Learning what a binder needs against an archaeal HEPN domain-containing protein

The target is a HEPN domain-containing protein from Archaea, and the binder is a small designed protein.

Target sequence: MIDIMDWSECEIKFIKRVEIDPSRIQFLVRASELRIKNLAEKKTTKENVSFVIEGFYEAIKELLSALLLKNGLRSKNHQCLISFFYKTYPKYEKEAYLIGRMSYLRNRLNYYGDLIEFEFYEKNKEEFNNIINLLKKLISN

Starting binder, the first reference: QTEEEFYRLMDAFEQVFQNADDYLDDALEEVYYLISKAKDHGDDDGDYDDDDDGDDSYEYEDILAYLEELEELLEAFKEFFREFFRAFRRALR

Predicted starting complex, target first:
Amino acid sequence: MIDIMDWSECEIKFIKRVEIDPSRIQFLVRASELRIKNLAEKKTTKENVSFVIEGFYEAIKELLSALLLKNGLRSKNHQCLISFFYKTYPKYEKEAYLIGRMSYLRNRLNYYGDLIEFEFYEKNKEEFNNIINLLKKLISN
Amino acid sequence: QTEEEFYRLMDAFEQVFQNADDYLDDALEEVYYLISKAKDHGDDDGDYDDDDDGDDSYEYEDILAYLEELEELLEAFKEFFREFFRAFRRALR
Repeated sequence: MIDIMDWSECEIKFIKRVEIDPSRIQFLVRASELRIKNLAEKKTTKENVSFVIEGFYEAIKELLSALLLKNGLRSKNHQCLISFFYKTYPKYEKEAYLIGRMSYLRNRLNYYGDLIEFEFYEKNKEEFNNIINLLKKLISN
Repeated sequence: QTEEEFYRLMDAFEQVFQNADDYLDDALEEVYYLISKAKDHGDDDGDYDDDDDGDDSYEYEDILAYLEELEELLEAFKEFFREFFRAFRRALR
């Protein structure tokens, strides 16, 4: 099971309070949108699915960074981005766990060479887009 | 005992590598943002950069070139670091 890092540990070790920078928030949103546009230009196959999942995760990470920044926070640790989302929006618990699983799979790919299964993409591809749209909506509020 | 200490050391190394990867990602995000700002400043204003004649646009071009080189180096280092960790893990299996 994917464990989401405890927010109290994140807040002590990895989170810092910063001035809100609207230009940086917009930059992160635009960067995320560009990644998603580029992913949509190619058909997802068993050969490229690991890159597609990594691309979705990187787009989600940028949106989580923007969401933290909207709240005056930055994190040096990717797991703490997920922890913030999990603790701040408990009704989106399932989304938080899926993001955590994507982070786990991306780390397995990067550090152990474990390819990501096409079935994981097929099962969750609509939820990836739902999460991206949800995060963009939360940032706009 | 020696085997247990070895696995404990491997877990510590993995954590160090993951933390370093996160720090490199943060540094790259900062560089990407600064590149974006430099391009917006030099590009979005259109012909009005001519009214400031010379000084600011010249400095932005030099800064942009430096930042793009830095981005390239950090991306290469990040990829090298990931390949090093994978090779390190393979050698220990």

Every structure and every binding outcome below is computed, not measured in a laboratory.

Take four changes made together: E14L, D22V and E30K on helix 1 of the binder, and R82V on helix 2. Three acidic side chains and one basic one give way to three greasy ones and a lysine. Does the mutant hold on better than the reference?

Prediction: computed binding goes down, so the starting design remains the reference. In it, E14 hydrogen-bonds to target Y112, D22 hydrogen-bonds to target H78 and its backbone, and E30 forms salt bridges with target R24 and R74. R82 pairs with target E54 and packs against target N110, though it also sits near the like-charged target R106. The mutant has no reliable modelled placement, so its new contacts cannot be read. A likely reason is the loss of several polar and charged partners at once, but the four changes cannot be told apart.

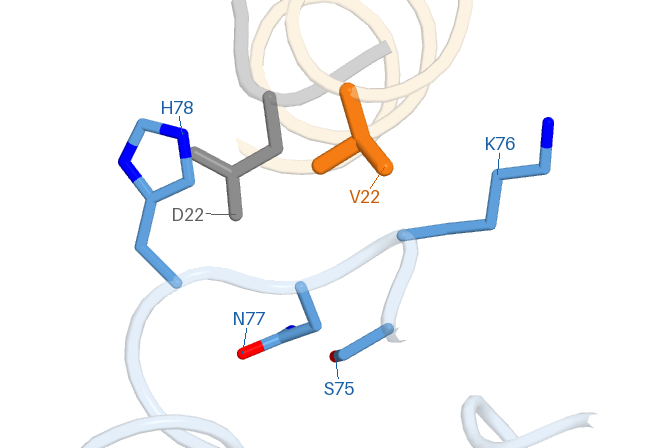
Close-up of D22V, with the variant laid onto the earlier design's pose: old side chain gray, new one orange, and target residues S75, K76, N77 and H78 blue. The close-ups each come from a single predicted structure, whose polar contacts are dashed; the discussion ignores those that don't recur across predictions.

Now a single change, Y33R, in helix 1. An aromatic side chain with a hydroxyl becomes a long, positively charged one. What happens to binding?

Prediction: the change is expected to reduce affinity, and the reference stays. Binder Y33 hydrogen-bonds to target D21 and to the backbone of target R24, and packs against target S23, R24 and F27. With arginine, the model is unsure how the two proteins fit together. Arginine could in principle pair with the acidic D21, so the loss probably reflects the missing aromatic ring, or the positive charge arriving beside target R24.

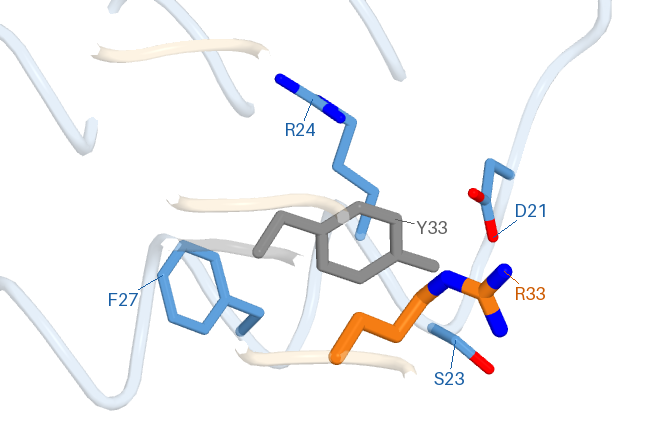
Close-up of Y33R, with the variant laid onto the earlier design's pose, showing target residues D21, S23, R24 and F27.

Further along helix 1 sits D40. Consider D40Q, which removes a negative charge but keeps a polar side chain. Does the charge matter here?

Prediction: neutral. Predicted affinity is about the same, and the reference is kept. D40 makes only slight contact with target R30, and Q40 has no lasting contact with the target. Elsewhere, binder D25 ends up near the like-charged target E58. A residue that contributes so little contact probably has little to lose.

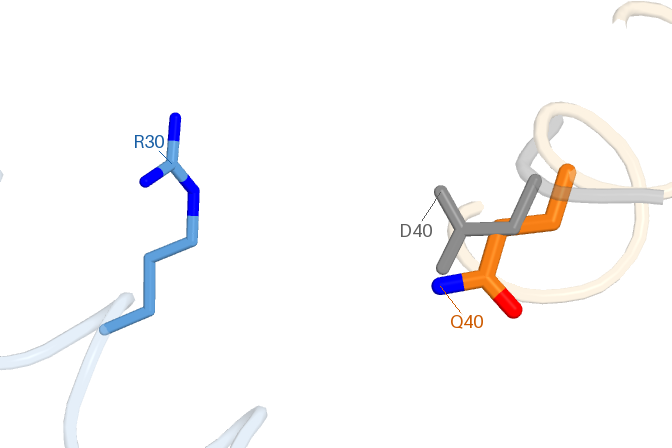
Close-up of D40Q with target residue R30.

Next comes E29V in helix 1, which swaps an acid for a small greasy side chain. Would this mutant gain or lose?

Prediction: predicted affinity falls, and the change is not carried forward. In the reference, E29 forms a salt bridge with target R24 and packs against target L28. Valine might still suit a leucine, but it cannot pair with an arginine, and that lost charge pairing is the likely cost. The mutant's own contacts are too uncertain to describe.

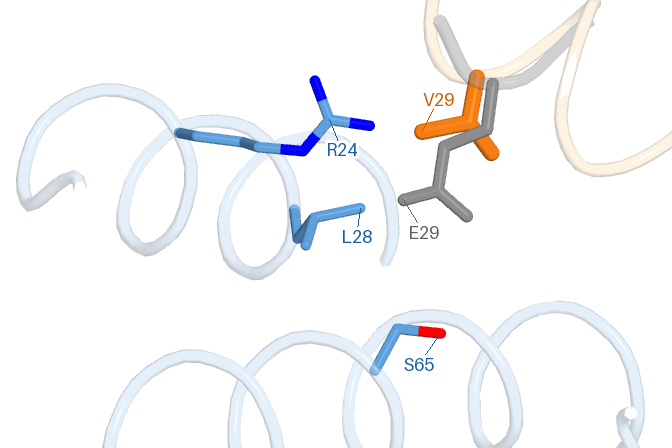
Close-up of E29V with target residues R24, L28 and S65.

Here are four changes on helix 1 at once: E14I, F17K, D25G and Y32W. Two acids disappear, a phenylalanine becomes a lysine, and a tyrosine becomes a larger aromatic. How does the combination fare?

Prediction: deleterious, so the reference does not move. E14 had its hydrogen bond to target Y112, F17 a light touch on target Y111, and Y32 packing against target F27. D25 had the most to lose: salt bridges with target K61 and R106, plus a hydrogen bond to target H78 and packing against it. Glycine has no side chain to replace any of that, which may explain part of the drop. No dependable complex is modelled, and no single change can be blamed.

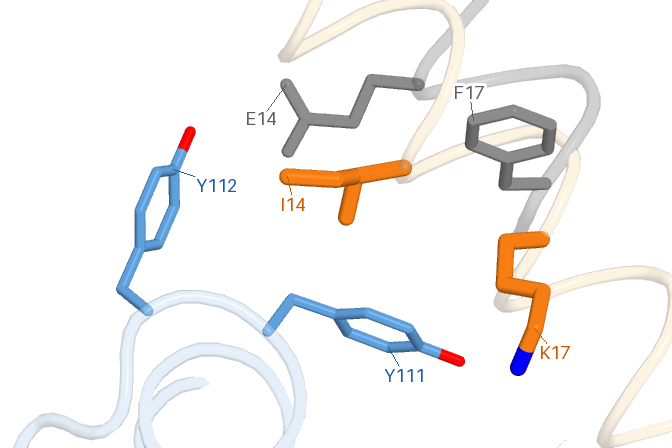
Close-up of E14I and F17K with target residues Y111 and Y112.

Back to position 40, this time with D40N. The side chain keeps nearly the same size and loses its charge. Is the result any different from glutamine?

Prediction: computed binding is essentially unchanged, and the reference stands. The slight contact with target R30 goes, N40 finds no stable partner on the target, and binder D25 again lies near target E58. This fits the idea that position 40 sits too loosely against the target to matter much.

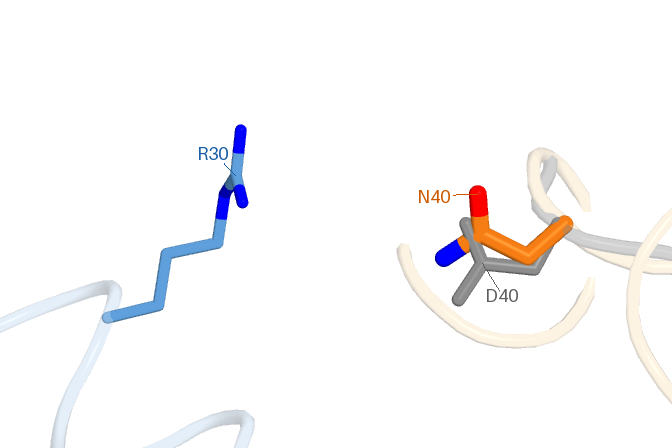
Close-up of D40N with target residue R30.

Now E30D in helix 1. The negative charge stays, on a side chain one carbon shorter. Can so small a change shift anything?

Prediction: the change is expected to enhance affinity, and the mutant becomes the new reference. D30 keeps both salt bridges, to target R24 and R74. Elsewhere, the backbone of binder D26 gains a hydrogen bond to target R74, and binder R82 now packs against target Y111. Since the charge pairing is retained, these added contacts may account for the gain, though the model does not prove it.

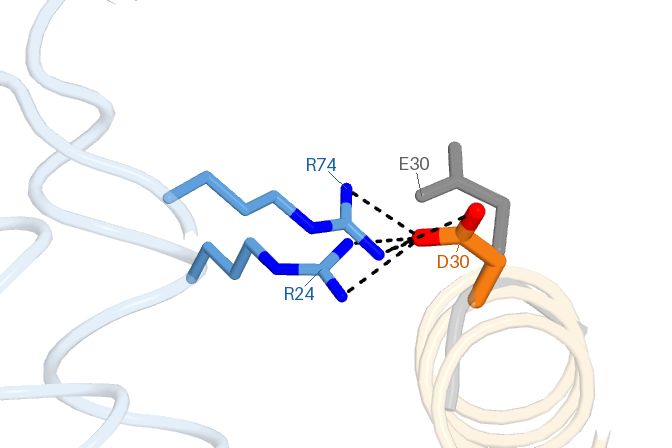
Close-up of E30D with target residues R24 and R74.

Four changes follow on that reference: Y23M and Y33F in helix 1, with R82W and R86I in helix 2. Together they make the binder greasier. Does it bind better?

Prediction: predicted affinity goes down, and the E30D design remains the reference. The binder is modelled in a different position on the target. Y33 had its hydrogen bonds to target D21 and the R24 backbone; F33 instead packs against target N107, Y111 and Y112. W82 moves to target V18 and R74, I86 only grazes target D21, and M23 has no stable contact. R86's hydrogen bond to the backbone of target N110 is gone too. Lost polar contacts are a plausible cause, but the changes cannot be separated.

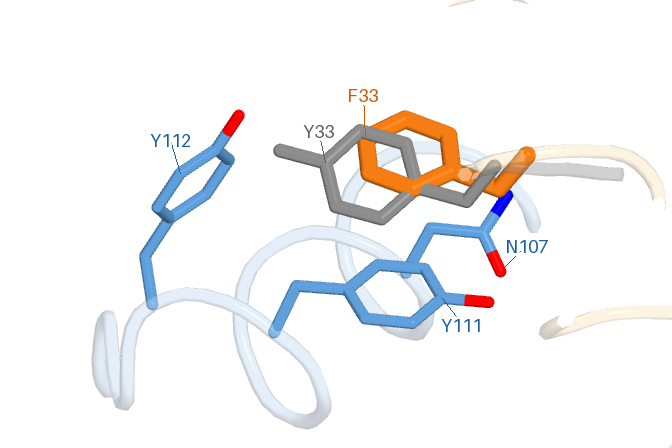
Close-up of Y33F, with the old binder laid onto the new pose, showing target residues N107, Y111 and Y112.

What if Y23, in helix 1, is changed alone? Y23F removes only the hydroxyl and keeps the ring.

Prediction: neutral, with no change of reference. Both the tyrosine and the phenylalanine make only glancing contact with target K76. The hydroxyl apparently does little at this spot.

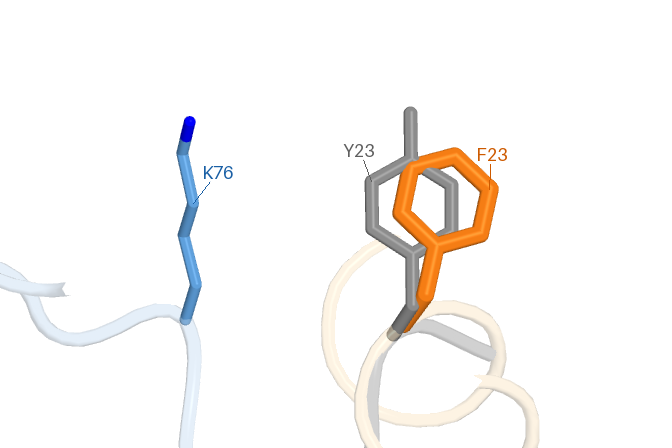
Close-up of Y23F with target residue K76.

Position 40 comes up once more, as D40T: smaller, uncharged, still polar. Would you expect a shift?

Prediction: no real shift in computed binding, and the reference is unchanged. In the current reference neither D40 nor T40 has a lasting contact with the target, so there is little for the change to disturb.

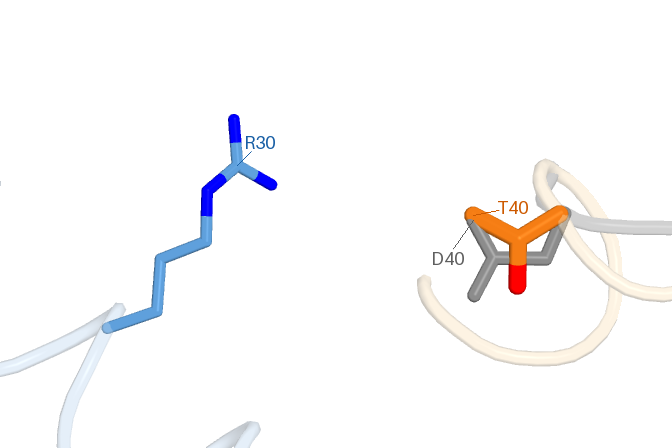
Close-up of D40T with target residue R30.

Consider D22G, Y32E and Y33H in helix 1 together with K78R in helix 2. One acid is lost, another is introduced, a tyrosine becomes a histidine, and a lysine becomes another basic residue. What is the combined effect?

Prediction: strongly deleterious. Predicted affinity falls far below the reference, which stays. D22 had hydrogen bonds to target H78 and its backbone, and packed against target N77 and H78. Y32 packed against target F27, while Y33 held target D21, S23, R24 and F27. K78 merely sat near the like-charged target R106, and arginine keeps that charge. The loss of side-chain contacts at 22, 32 and 33 is the likelier source of trouble, but the model gives no trustworthy interface to confirm it.

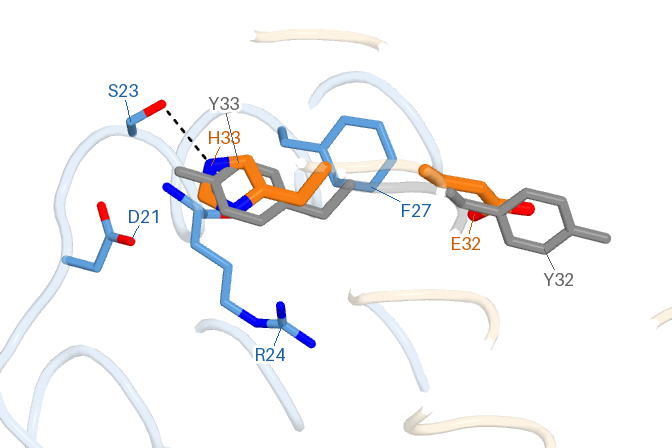
Close-up of Y33H and Y32E with target residues D21, S23, R24 and F27.

Now Y32F on its own, in helix 1. The ring stays and the hydroxyl goes. Does the mutant notice?

Prediction: hardly. Computed binding holds level, and the reference is retained. Y32 packs against target F27, whereas F32 only brushes it. Some of that aromatic contact seems to be expendable.

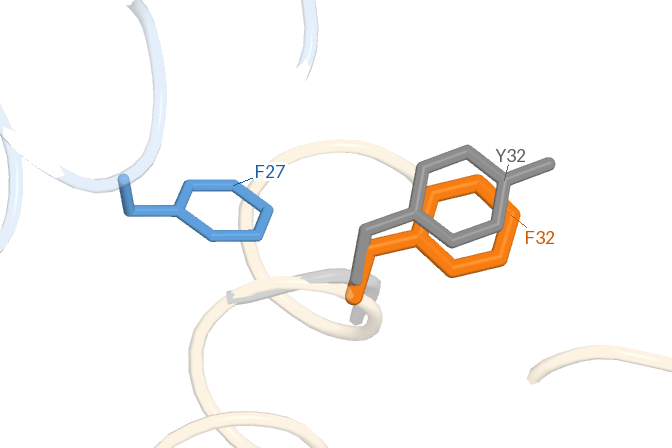
Close-up of Y32F with target residue F27.

Four more changes come as a set: D22K, D26E and D30A in helix 1, and R89L in helix 2. The binder's acidic face loses charge, and one position reverses it. Where does this lead?

Prediction: a large fall in predicted affinity, leaving the reference in place. D22 had its hydrogen bonds at target H78, D26 a salt bridge with target R74, D30 salt bridges with target R24 and R74, and R89 packing against target Y112. Removing negative charge beside target arginines is a reasonable explanation. D26E keeps its charge, however, and the mutant's uncertain placement hides what each change does.

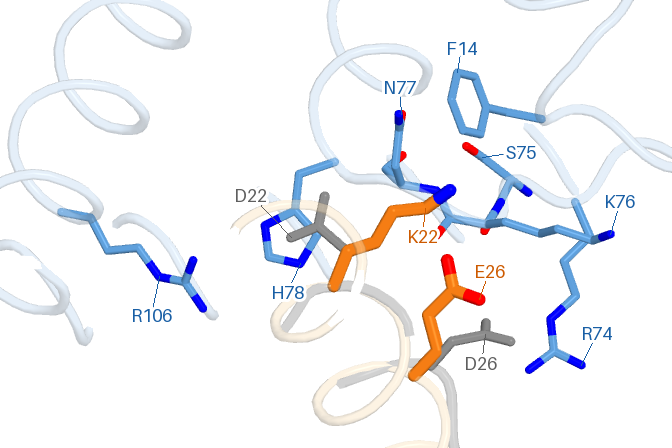
Close-up of D22K and D26E, with the variant laid onto the earlier design's pose, showing target residues F14, R74, S75, K76, N77, H78 and R106.

Position 32 returns with Y32R, which trades an aromatic ring for a long positive side chain. Does that help or hurt?

Prediction: beneficial. Predicted affinity rises, and the mutant becomes the reference. The contacts do not explain why. Y32's packing against target F27 is lost, and R32 sits near target R35, which carries the same charge. Binder R82 also stops packing against target Y111, and binder F85 against target Y112. The gain is best taken as an observation without a visible cause.

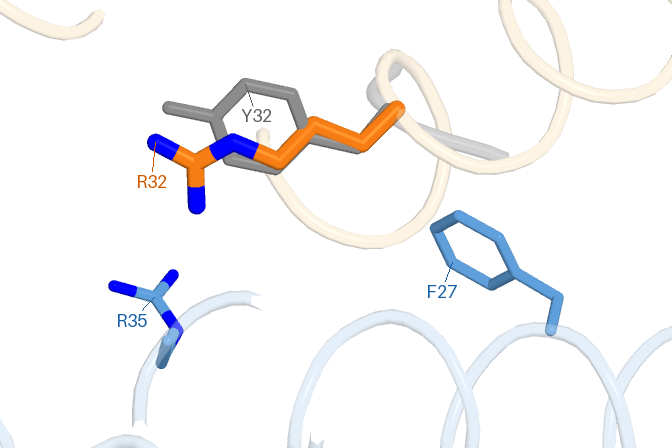
Close-up of Y32R with target residues F27 and R35.

Turn to helix 2 and R86M, a charged side chain replaced by a flexible greasy one. What does the new reference lose or gain?

Prediction: neither, to any clear degree. The change is predicted to be neutral and is not carried forward. R86 hydrogen-bonds to the backbone of target L109 and N110 and packs against target Y111. M86 only lightly meets target N110, Y111 and G113, and binder D22 no longer packs against target N77. The contacts look poorer, yet the prediction holds steady, and nothing in the model says why.

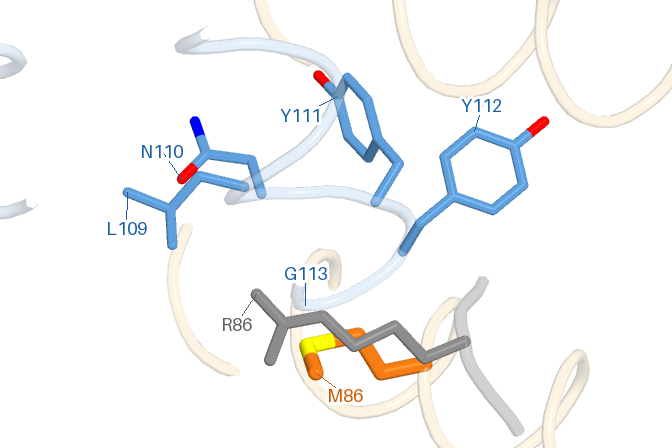
Close-up of R86M with target residues L109, N110, Y111, Y112 and G113.

Nearby in helix 2, F85W enlarges an aromatic side chain. Is bigger better here?

Prediction: computed binding stays about where it was, as does the reference. W85 still packs against target Y111 and adds a hydrogen bond to its backbone. Meanwhile, binder D25 loses its packing against target H78, and binder R82 its hydrogen bond to target N110. Gains and losses may simply offset each other.

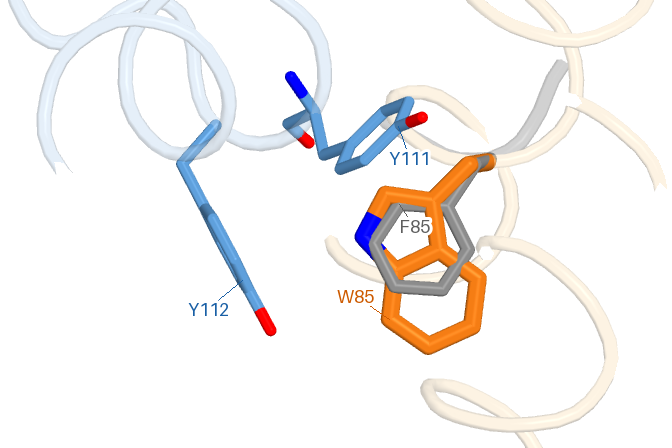
Close-up of F85W with target residues Y111 and Y112.

Now D21E in helix 1, which lengthens an acidic side chain by one carbon. Does the extra reach pay off?

Prediction: this mutant is expected to bind more tightly, and it becomes the reference. E21 keeps the salt bridge with target R106 and the hydrogen bond to target Y111, though not D21's packing against that tyrosine. Around it, binder F17 and R82 pack against target Y111, and binder Q18 hydrogen-bonds to target N107. Hydrogen bonds from R82 to target N110 and from R86 to the backbone of target L109 disappear, while D25 is no longer close to target E58. Keeping the charge while gaining contact around Y111 could explain the improvement.

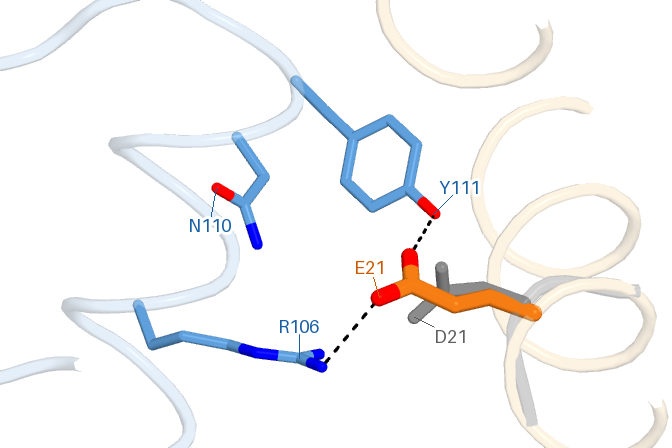
Close-up of D21E with target residues R106, N110 and Y111.

D22 sits beside it in helix 1. Take D22F alone, an acid replaced by a large aromatic ring. How does the reference respond?

Prediction: the change is expected to reduce affinity, so D22 stays. F22 still packs against target N77 and H78, but D22's hydrogen bonds to H78 and its backbone are gone. Binder F17 and R82 lose their packing on target Y111, and binder Q18 its hydrogen bond to target N107. In this setting, the ring's packing probably does not repay the lost polar contacts.

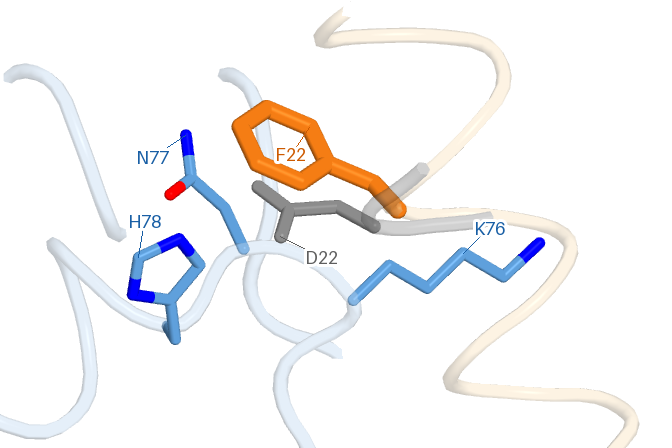
Close-up of D22F with target residues K76, N77 and H78.

Consider D22F again, now joined by D30N and S36F in helix 1 and R82F in helix 2. Three aromatic rings arrive and three charges leave. Is the company enough to alter the result?

Prediction: predicted affinity goes up, and this mutant becomes the reference. F22 packs against target S75, K76 and H78. N30 gives up the salt bridges with target R24 and R74 but hydrogen-bonds to R24. F36 packs against target Q26, F27 and R30, where S36 met only F27. F82 still packs against target N110 and Y111, without R82's salt bridge to target E54 or its closeness to target R106. Binder F81 and R86 add packing on target Y111 and Y112. Broader aromatic packing may outweigh the lost polar contacts, but the credit belongs to the set, not to any one change.

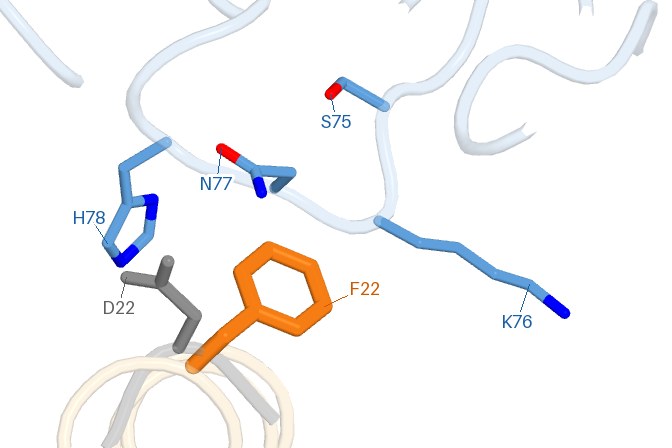
Close-up of D22F in the four-change mutant with target residues S75, K76, N77 and H78.

This mutant is the best design overall, with predicted affinity far above the starting binder's. It differs from the start by D21E + D22F + E30N + Y32R + S36F + R82F.

Final binder: QTEEEFYRLMDAFEQVFQNAEFYLDDALENVRYLIFKAKDHGDDDGDYDDDDDGDDSYEYEDILAYLEELEELLEAFKEFFFEFFRAFRRALR

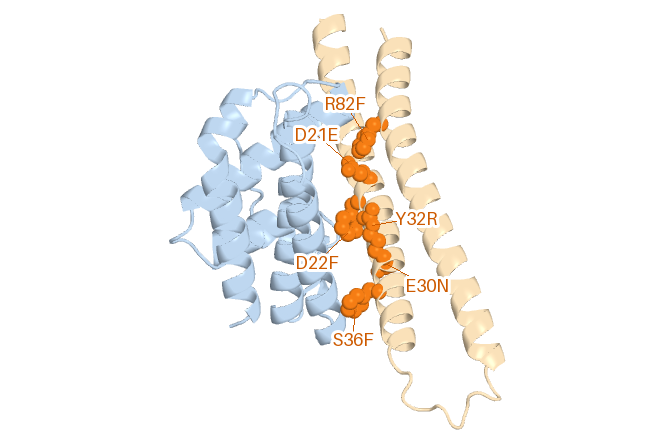
The whole final complex, with the target pale blue, the binder pale orange, and the side chains that differ from the start shown as orange spheres.

What does this target want from a binder? The predictions favor acidic side chains facing its basic residues. E29 opposite target R24 is the clearest case, since valine alone is unfavorable there. Position 21 also suits an acid, with glutamate preferred over aspartate beside target R106 and Y111. D25 and D26 face target K61 and R74 and look worth keeping, but they were changed only in groups.

Position 33 favors tyrosine, which combines ring packing with hydrogen bonds at target D21 and R24. Arginine alone is unfavorable, and phenylalanine and histidine appear only in losing groups.

Around target Y111 and Y112, the predictions favor a broad packing surface from helix 2. Position 85 accepts phenylalanine or tryptophan, and position 86 tolerates methionine. Position 82 carries phenylalanine in the best design, but valine and tryptophan there belong to losing groups, so greasiness alone is no guarantee. E14 and R89 also meet Y112, and their replacements were tried only in groups that lost.

Some preferences depend on context. Phenylalanine at 22 is unfavorable alone, yet part of the best combination. At 30, aspartate improves on glutamate, and asparagine works within that same combination, while lysine and alanine appear only in losing sets. F36 looks promising beside target F27, but was never tested alone. Position 32 favors arginine for reasons the contacts do not reveal.

Positions 23 and 40 carry little of the interface, judging by the mild swaps tried there singly. What the predictions advise against is stripping acids from the face near target R24, R74 and R106 without new contacts to compensate, giving up Y33, or judging a change at 22 apart from its neighbors.